# Nanobody variants against ribosomal protein L7Ae

The target is ribosomal protein L7Ae from Bacillaceae.

Target sequence: MTASFLSFLGLAARAGRVKTGDDTVLKEMRKGSLHLVIIASDASPNTQKKFRDKSSYYHVPMLIAKDRDSLGQAIGKHSRVIVGVTDKGFANKLISMLDD

Starting nanobody, numbered sequentially along the chain: EVQLVESGGGLVQPGGSLRLSCAASGRLPSNYIMGWFRQAPGKGRELVASIDIGDGFTYYPDSVEGRFTISRDNAKRMVYLQMNSLRAEDTAVYYCAAVLNEGDSAPKFYWGQGTQVTVSS

Folding the sequences together gives this model.
Amino acid sequence: MTASFLSFLGLAARAGRVKTGDDTVLKEMRKGSLHLVIIASDASPNTQKKFRDKSSYYHVPMLIAKDRDSLGQAIGKHSRVIVGVTDKGFANKLISMLDD
Amino acid sequence: EVQLVESGGGLVQPGGSLRLSCAASGRLPSNYIMGWFRQAPGKGRELVASIDIGDGFTYYPDSVEGRFTISRDNAKRMVYLQMNSLRAEDTAVYYCAAVLNEGDSAPKFYWGQGTQVTVSS
């Protein structure tokens, strides 16, 4: 039994290893500082495509998971469509929780 | 409804070791995360170790990796932080934390009262 995806995301946010927002996450992606991007499953098709194209270009793993309210609440914010993880260890753990 | 109590802090010389303990009580689910944060004067809280109670996965930031080890005793509902090769910059109040999440609800953080660690010659 493992802790939930949202619990680890919340821990990562409290550890200062999370960025959110379209421009902020893209900036981190271009800098090579982003190790995972999470897109809410209720994000628009345009947003999903934009981040799929960008994440592919910059070789950053992408997950589509949960919804904007769950993601926002997990990181102590309002609803959030786009969440970036800036720590490889947290990123790898979060990816593994959804691959299973 | 979850209570966390830290112990084991104190004064230690550079290069020394300390072991912190965190006792958890109250209603705890089968899956949760325990962690240690620290806060130096004038700074924010910094995560220094975490452990997934379920599968034992551990995480450490670069600043303490190789020096700090988190471990657990599920039967006693205890979590430990072994701190070796201590440096002056490790001086801080150390807080035990628990992160609980049931289903898709927002995760909840619970904090202990903190225990002081001072590394000074």

Every structure and binding effect described here is predicted by computation, not measured.

## 1. What does P107I do in CDR3?

The binder's P107 rests against target L6, S7 and A74. The calculation rates the swap about even with the starting design, which remains the reference. Isoleucine meets the same three residues, while binder A106 loses target Q73. Either nonpolar side chain seems to serve here.

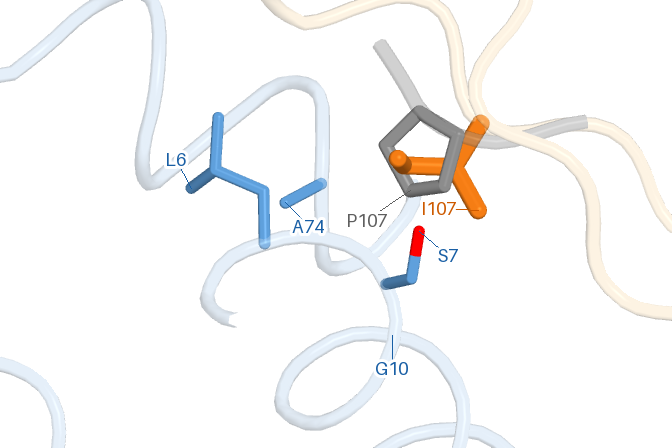
P107I near target L6, S7 and A74, with the old side chain gray, the new one orange and target residues blue. Here and below, any dashes link polar atoms that lie close in one sampled model; some don't hold up in repeat predictions, and the text doesn't count them.

## 2. How do N31E and S50Y fare together?

In CDR1, binder N31 touches target T2 and hydrogen-bonds to its backbone; in CDR2, S50 only grazes target L11. The pair is strongly disfavored by the calculation and is dropped. No reliable bound arrangement emerges. Tyrosine may be too bulky for position 50, but the two effects cannot be separated.

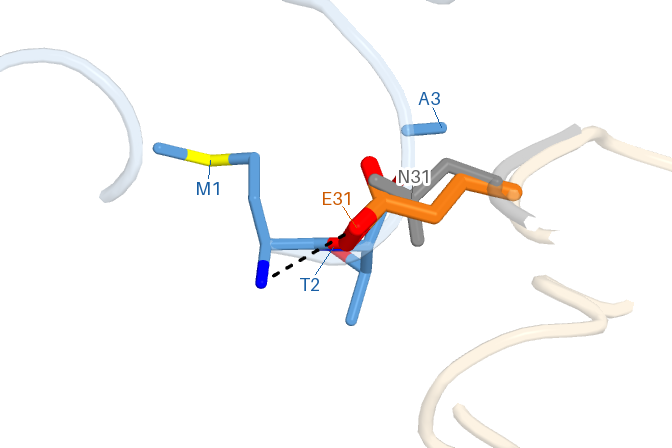
N31E beside target M1, T2 and A3.

## 3. What happens with I33K?

Binder I33, in CDR1, lies against target A3, S7 and F8. The calculation strongly disfavors lysine, so isoleucine stays. The model cannot place this variant with confidence. A likely reason is that burying a charge against this largely nonpolar patch strips it of water without offering a partner.

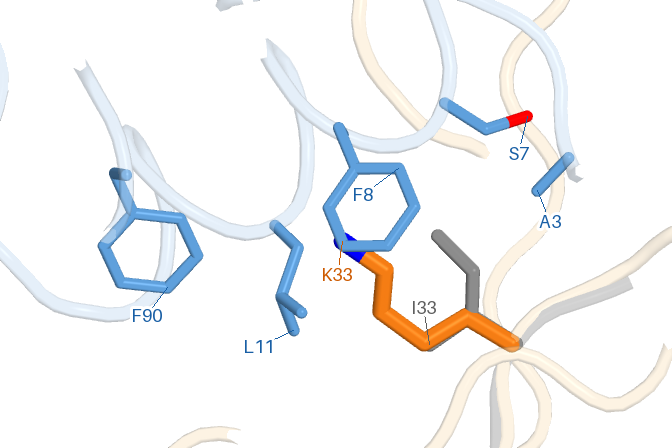
I33K, overlaid on the reference pose, near target A3, S7 and F8.

## 4. What is the effect of G54D?

The binder's G54, in CDR2, just brushes target M1. This swap is disfavored by the calculation, and the reference stands. Aspartate finds no lasting partner on the target. The contacts do not explain the result, though the loop may need glycine's backbone freedom.

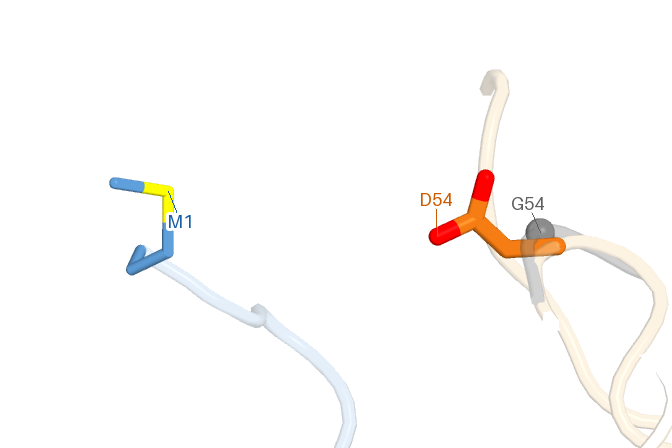
G54D near target M1.

## 5. What comes of pairing Y59H with V99K?

Binder Y59, in CDR2, hydrogen-bonds to target D87 and lies across D87, G89 and F90. V99, in CDR3, touches target S7. Strongly disfavored by the calculation, the variant is set aside. Its placement on the target is uncertain. Histidine's shorter reach or lysine's charge in a mostly nonpolar setting could each be responsible.

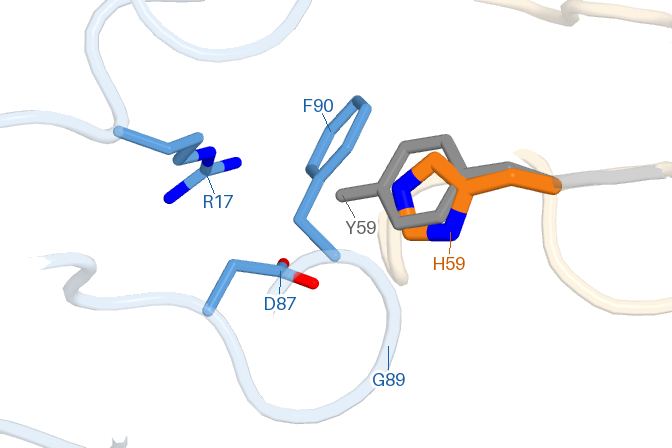
Y59H, overlaid on the reference pose, near target D87, G89 and F90.

## 6. How does the binder respond to I33T and D52Q?

Binder I33 meets target A3, S7 and F8. In CDR2, D52 touches target T2 and F8, hydrogen-bonds to the A3 backbone and forms a salt bridge with K93. The calculation disfavors the pair, and neither swap is kept.

T33 retains only F8. Q52 touches F8 and hydrogen-bonds to target S4 but gives up aspartate's other contacts, and binder L47 loses target L11. Thinner nonpolar coverage is a plausible cause, though neither swap is tested alone.

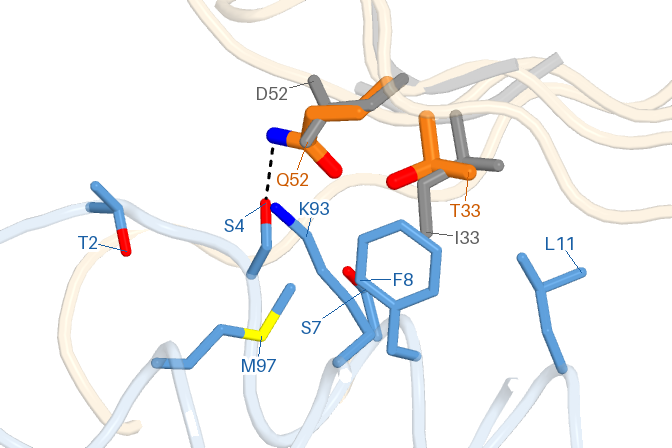
D52Q and I33T near target T2, S4, S7, F8 and K93.

## 7. Where do Y32V and D52V lead?

Binder Y32, in CDR1, skims target A3, while D52 contacts T2, A3, F8 and K93. This variant is favored by the calculation and becomes the reference, carrying both swaps.

V32 makes no consistent contact, and V52 keeps only F8. Binder N101 gains a hydrogen bond to target S7, and binder R45 comes near the like charge of target R14. The predicted gain arrives despite a lost salt bridge, perhaps because a nonpolar group suits the F8 ring better than aspartate does. Either swap may contribute.

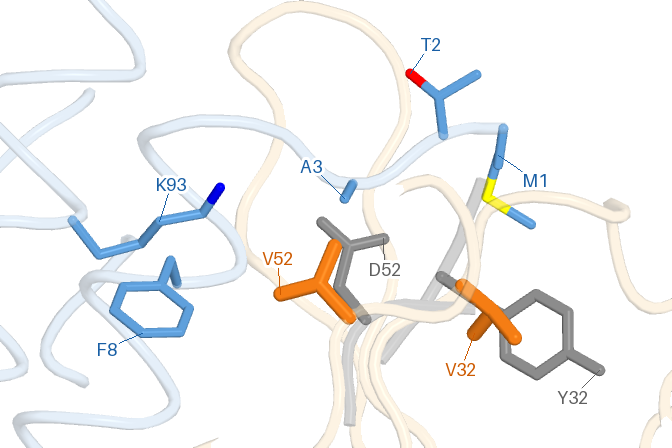
D52V and Y32V near target T2, A3, F8 and K93.

## 8. What do F57G and F109Y change?

Binder F57, in CDR2, lies against target F8 and K93; F109, in CDR3, covers target G10, L11 and R14. The calculation comes out strongly against this variant, leaving the reference as it is.

G57 scarcely reaches K93. Y109 hydrogen-bonds to the backbones of target G10 and A74 but leaves L11. Binder F37, Y59 and V99 pick up contacts, yet V52 loses F8, D55 loses its salt bridge to K93, and N101 loses its bond to S7. Removing the ring at 57 probably uncovers F8, although the tyrosine may share the blame.

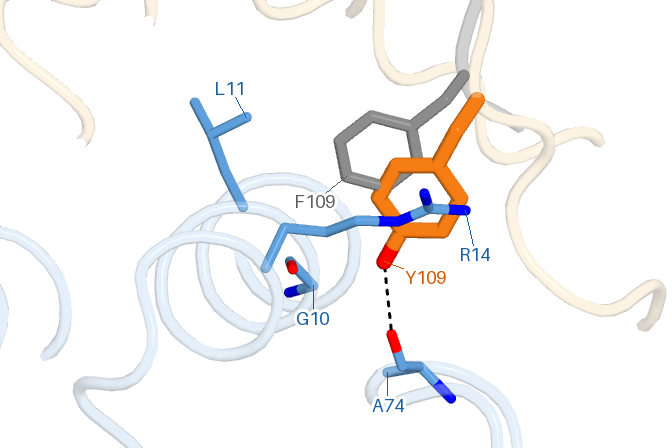
F109Y among target G10, L11, R14 and A74.

## 9. How do N101Y and F109E play out in CDR3?

Binder N101 hydrogen-bonds to target S7 through both backbone and side chain, and F109 sits against G10, L11 and R14. The combination is heavily disfavored by the calculation and goes no further. No dependable complex is modelled. Glutamate could in principle pair with R14, but it would sacrifice nonpolar contact with L11; tyrosine might also crowd S7.

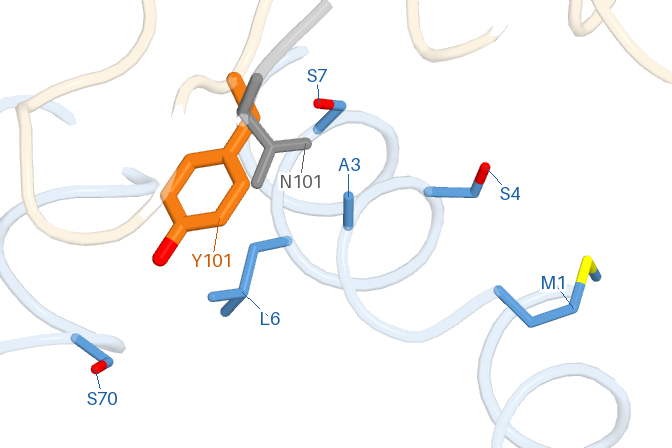
N101Y near target S4, L6 and S7.

## 10. What follows from Y59G with V99F?

Binder Y59 spans target D87, G89 and F90, hydrogen-bonding to D87, while V99 touches S7. The calculation strongly disfavors the variant, and it is discarded. Its position on the target is unresolved. Glycine removes the ring and its hydroxyl, and phenylalanine may overfill valine's space. As in variant 5, both positions change at once, so their roles stay entangled.

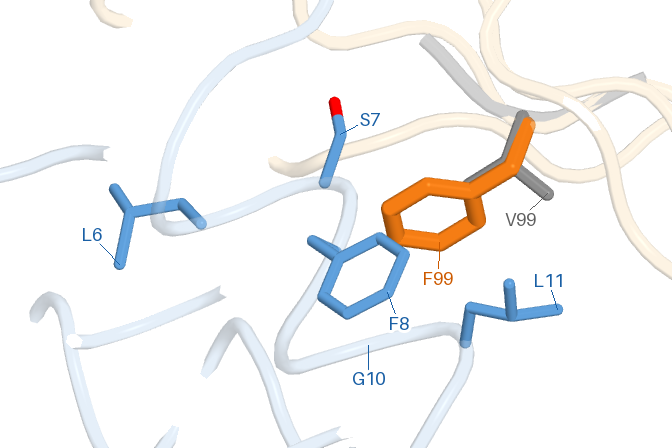
V99F, overlaid on the reference pose, near target S7, F8 and L11.

## 11. What about N31L with D55W?

In the current reference, binder N31 lightly touches target M1 and A3, and D55, in CDR2, forms a salt bridge with target K93. These swaps are strongly disfavored by the calculation, so neither is adopted. The model settles on no clear docking. Tryptophan cannot replace the charge pairing, and both swaps put greasy groups at what is probably a wet rim.

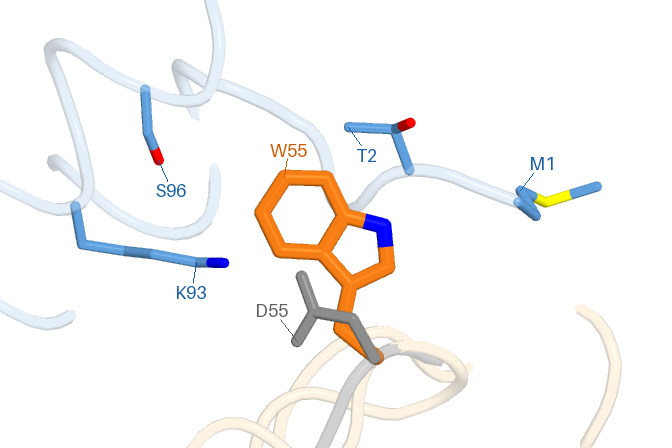
D55W near target M1, T2 and K93.

## 12. What does I33Y do?

Binder I33 now contacts target S7 and F8. Tyrosine is strongly disfavored by the calculation, and the reference holds. No trustworthy bound structure results, possibly because the ring is too large. Together with the lysine and threonine variants, this suggests a snug site suited to a medium-sized nonpolar side chain.

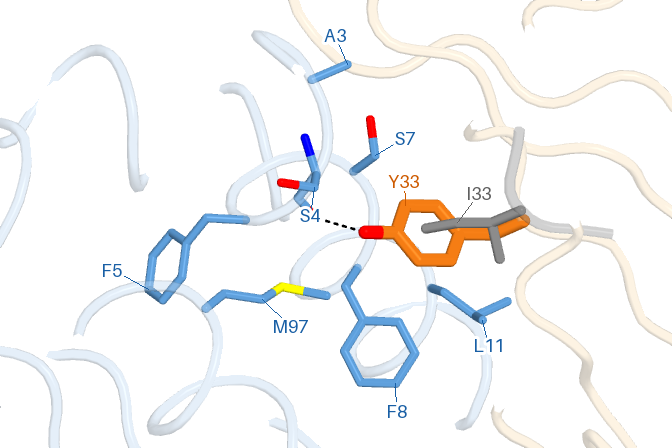
I33Y near target A3, S7, F8 and L11.

## 13. How does V52I compare?

Binder V52 touches only target F8. The calculation favors isoleucine, and this variant takes over as the reference. With one more carbon, I52 reaches target A3 and K93 as well as F8, though binder P107 loses target L6. This single swap isolates a predicted benefit at position 52, most likely from fuller nonpolar packing.

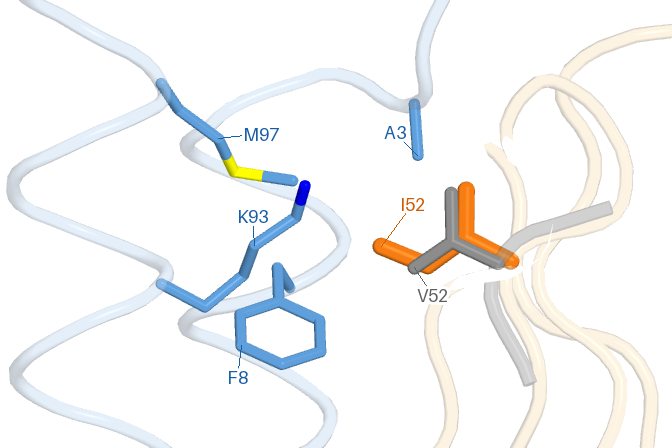
V52I beside target A3, F8 and K93.

## 14. What results from S30L and F57L?

Binder S30, in CDR1, grazes target M1, and F57 rests on F8 and K93. The pair is sharply disfavored by the calculation and is not retained.

L30 has no stable contact, and L57 only brushes K93. Binder I52 loses F8 and K93, and L47 loses target A15, although Y59 gains F8 and P107 regains L6. Both variants lacking F57 also detach position 52 from F8, hinting that the ring supports its neighbor, but each carries a second swap.

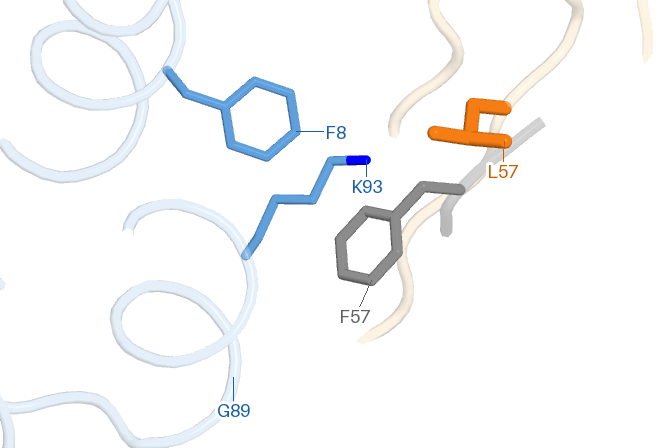
F57L near target F8, G89 and K93.

## 15. How do N31D and V32Y fare in CDR1?

Binder N31 now lies against target M1 and A3, while V32 has no regular target contact. Favored by the calculation, this variant becomes the reference, with aspartate at 31 and the original tyrosine back at 32.

D31 only skims target M1, T2 and A3, and Y32 makes no persistent contact. Binder I52 loses K93, and N101 loses its hydrogen bond to S7. The contacts do not account for the predicted gain, and neither swap can be credited alone.

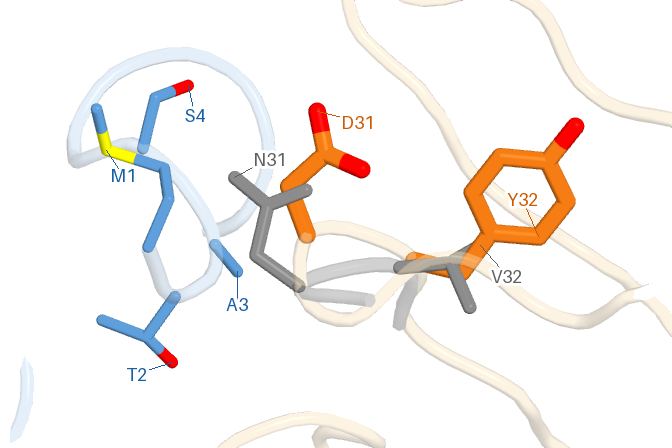
N31D and V32Y near target M1, T2 and A3.

## 16. What is the effect of S50L?

Binder S50 makes only glancing contact with target L11. The calculation disfavors leucine, so serine stays. L50 meets target F8, L11 and F90, and binder I33 and V99 gain L11. However, framework F37 loses L11, and R45 moves away from target R14. Added bulk may disturb the surrounding fit despite the new contacts, which would also agree with the tyrosine in variant 2.

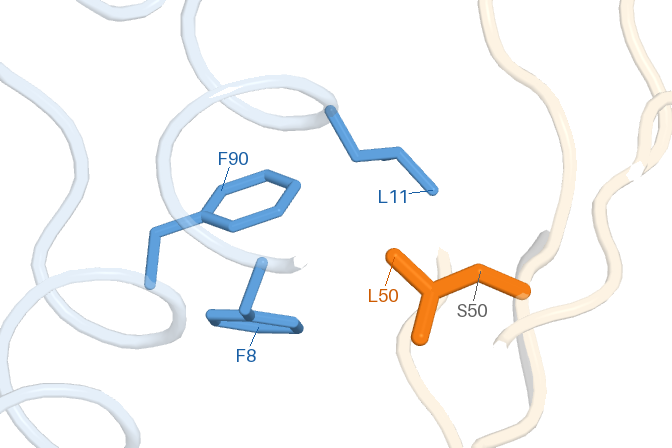
S50L among target F8, L11 and F90.

## Which design comes out best?

Variant 15 is the overall best. The calculation strongly favors it over the start and models its interface with confidence. Its net swaps are N31D and D52I.

Final sequence: EVQLVESGGGLVQPGGSLRLSCAASGRLPSDYIMGWFRQAPGKGRELVASIIIGDGFTYYPDSVEGRFTISRDNAKRMVYLQMNSLRAEDTAVYYCAAVLNEGDSAPKFYWGQGTQVTVSS

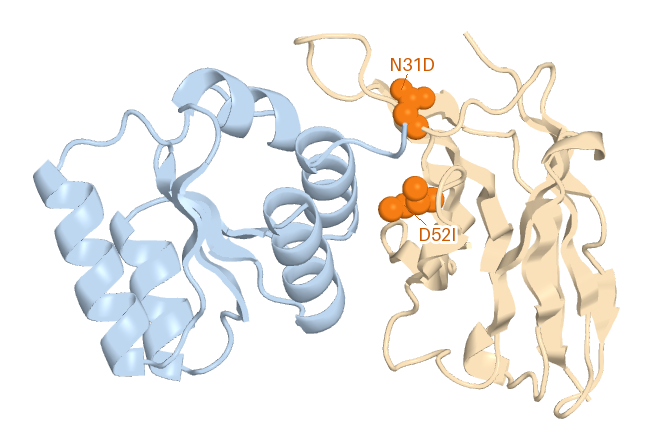
The final complex, with the target pale blue, the binder pale orange and side chains that differ from the start as orange spheres.

## What does this target want from a binder?

The predictions favor nonpolar coverage of the target helix bearing S7, F8, L11 and R14. Around F8, that means isoleucine at binder positions 33 and 52, the best-isolated preferences, and probably an aromatic ring at 57. Binder F37, L47 and F109 cover L11, with F37, F109 and W111 against R14; the framework residues among these are untested. Proline and isoleucine do about equally well at 107.

At the edges, the favored design keeps Y59 lying on target F90 and hydrogen-bonded to D87, and D55 paired with target K93, though both are changed only alongside other swaps.

The predictions argue against lysine or tyrosine at 33, bulk at 50, and aspartate in place of G54. More tentatively, they disfavor giving up the rings at 57 and 59 or making 109 more polar. Against this target, they appear to reward a close nonpolar fit more than simply adding contacts.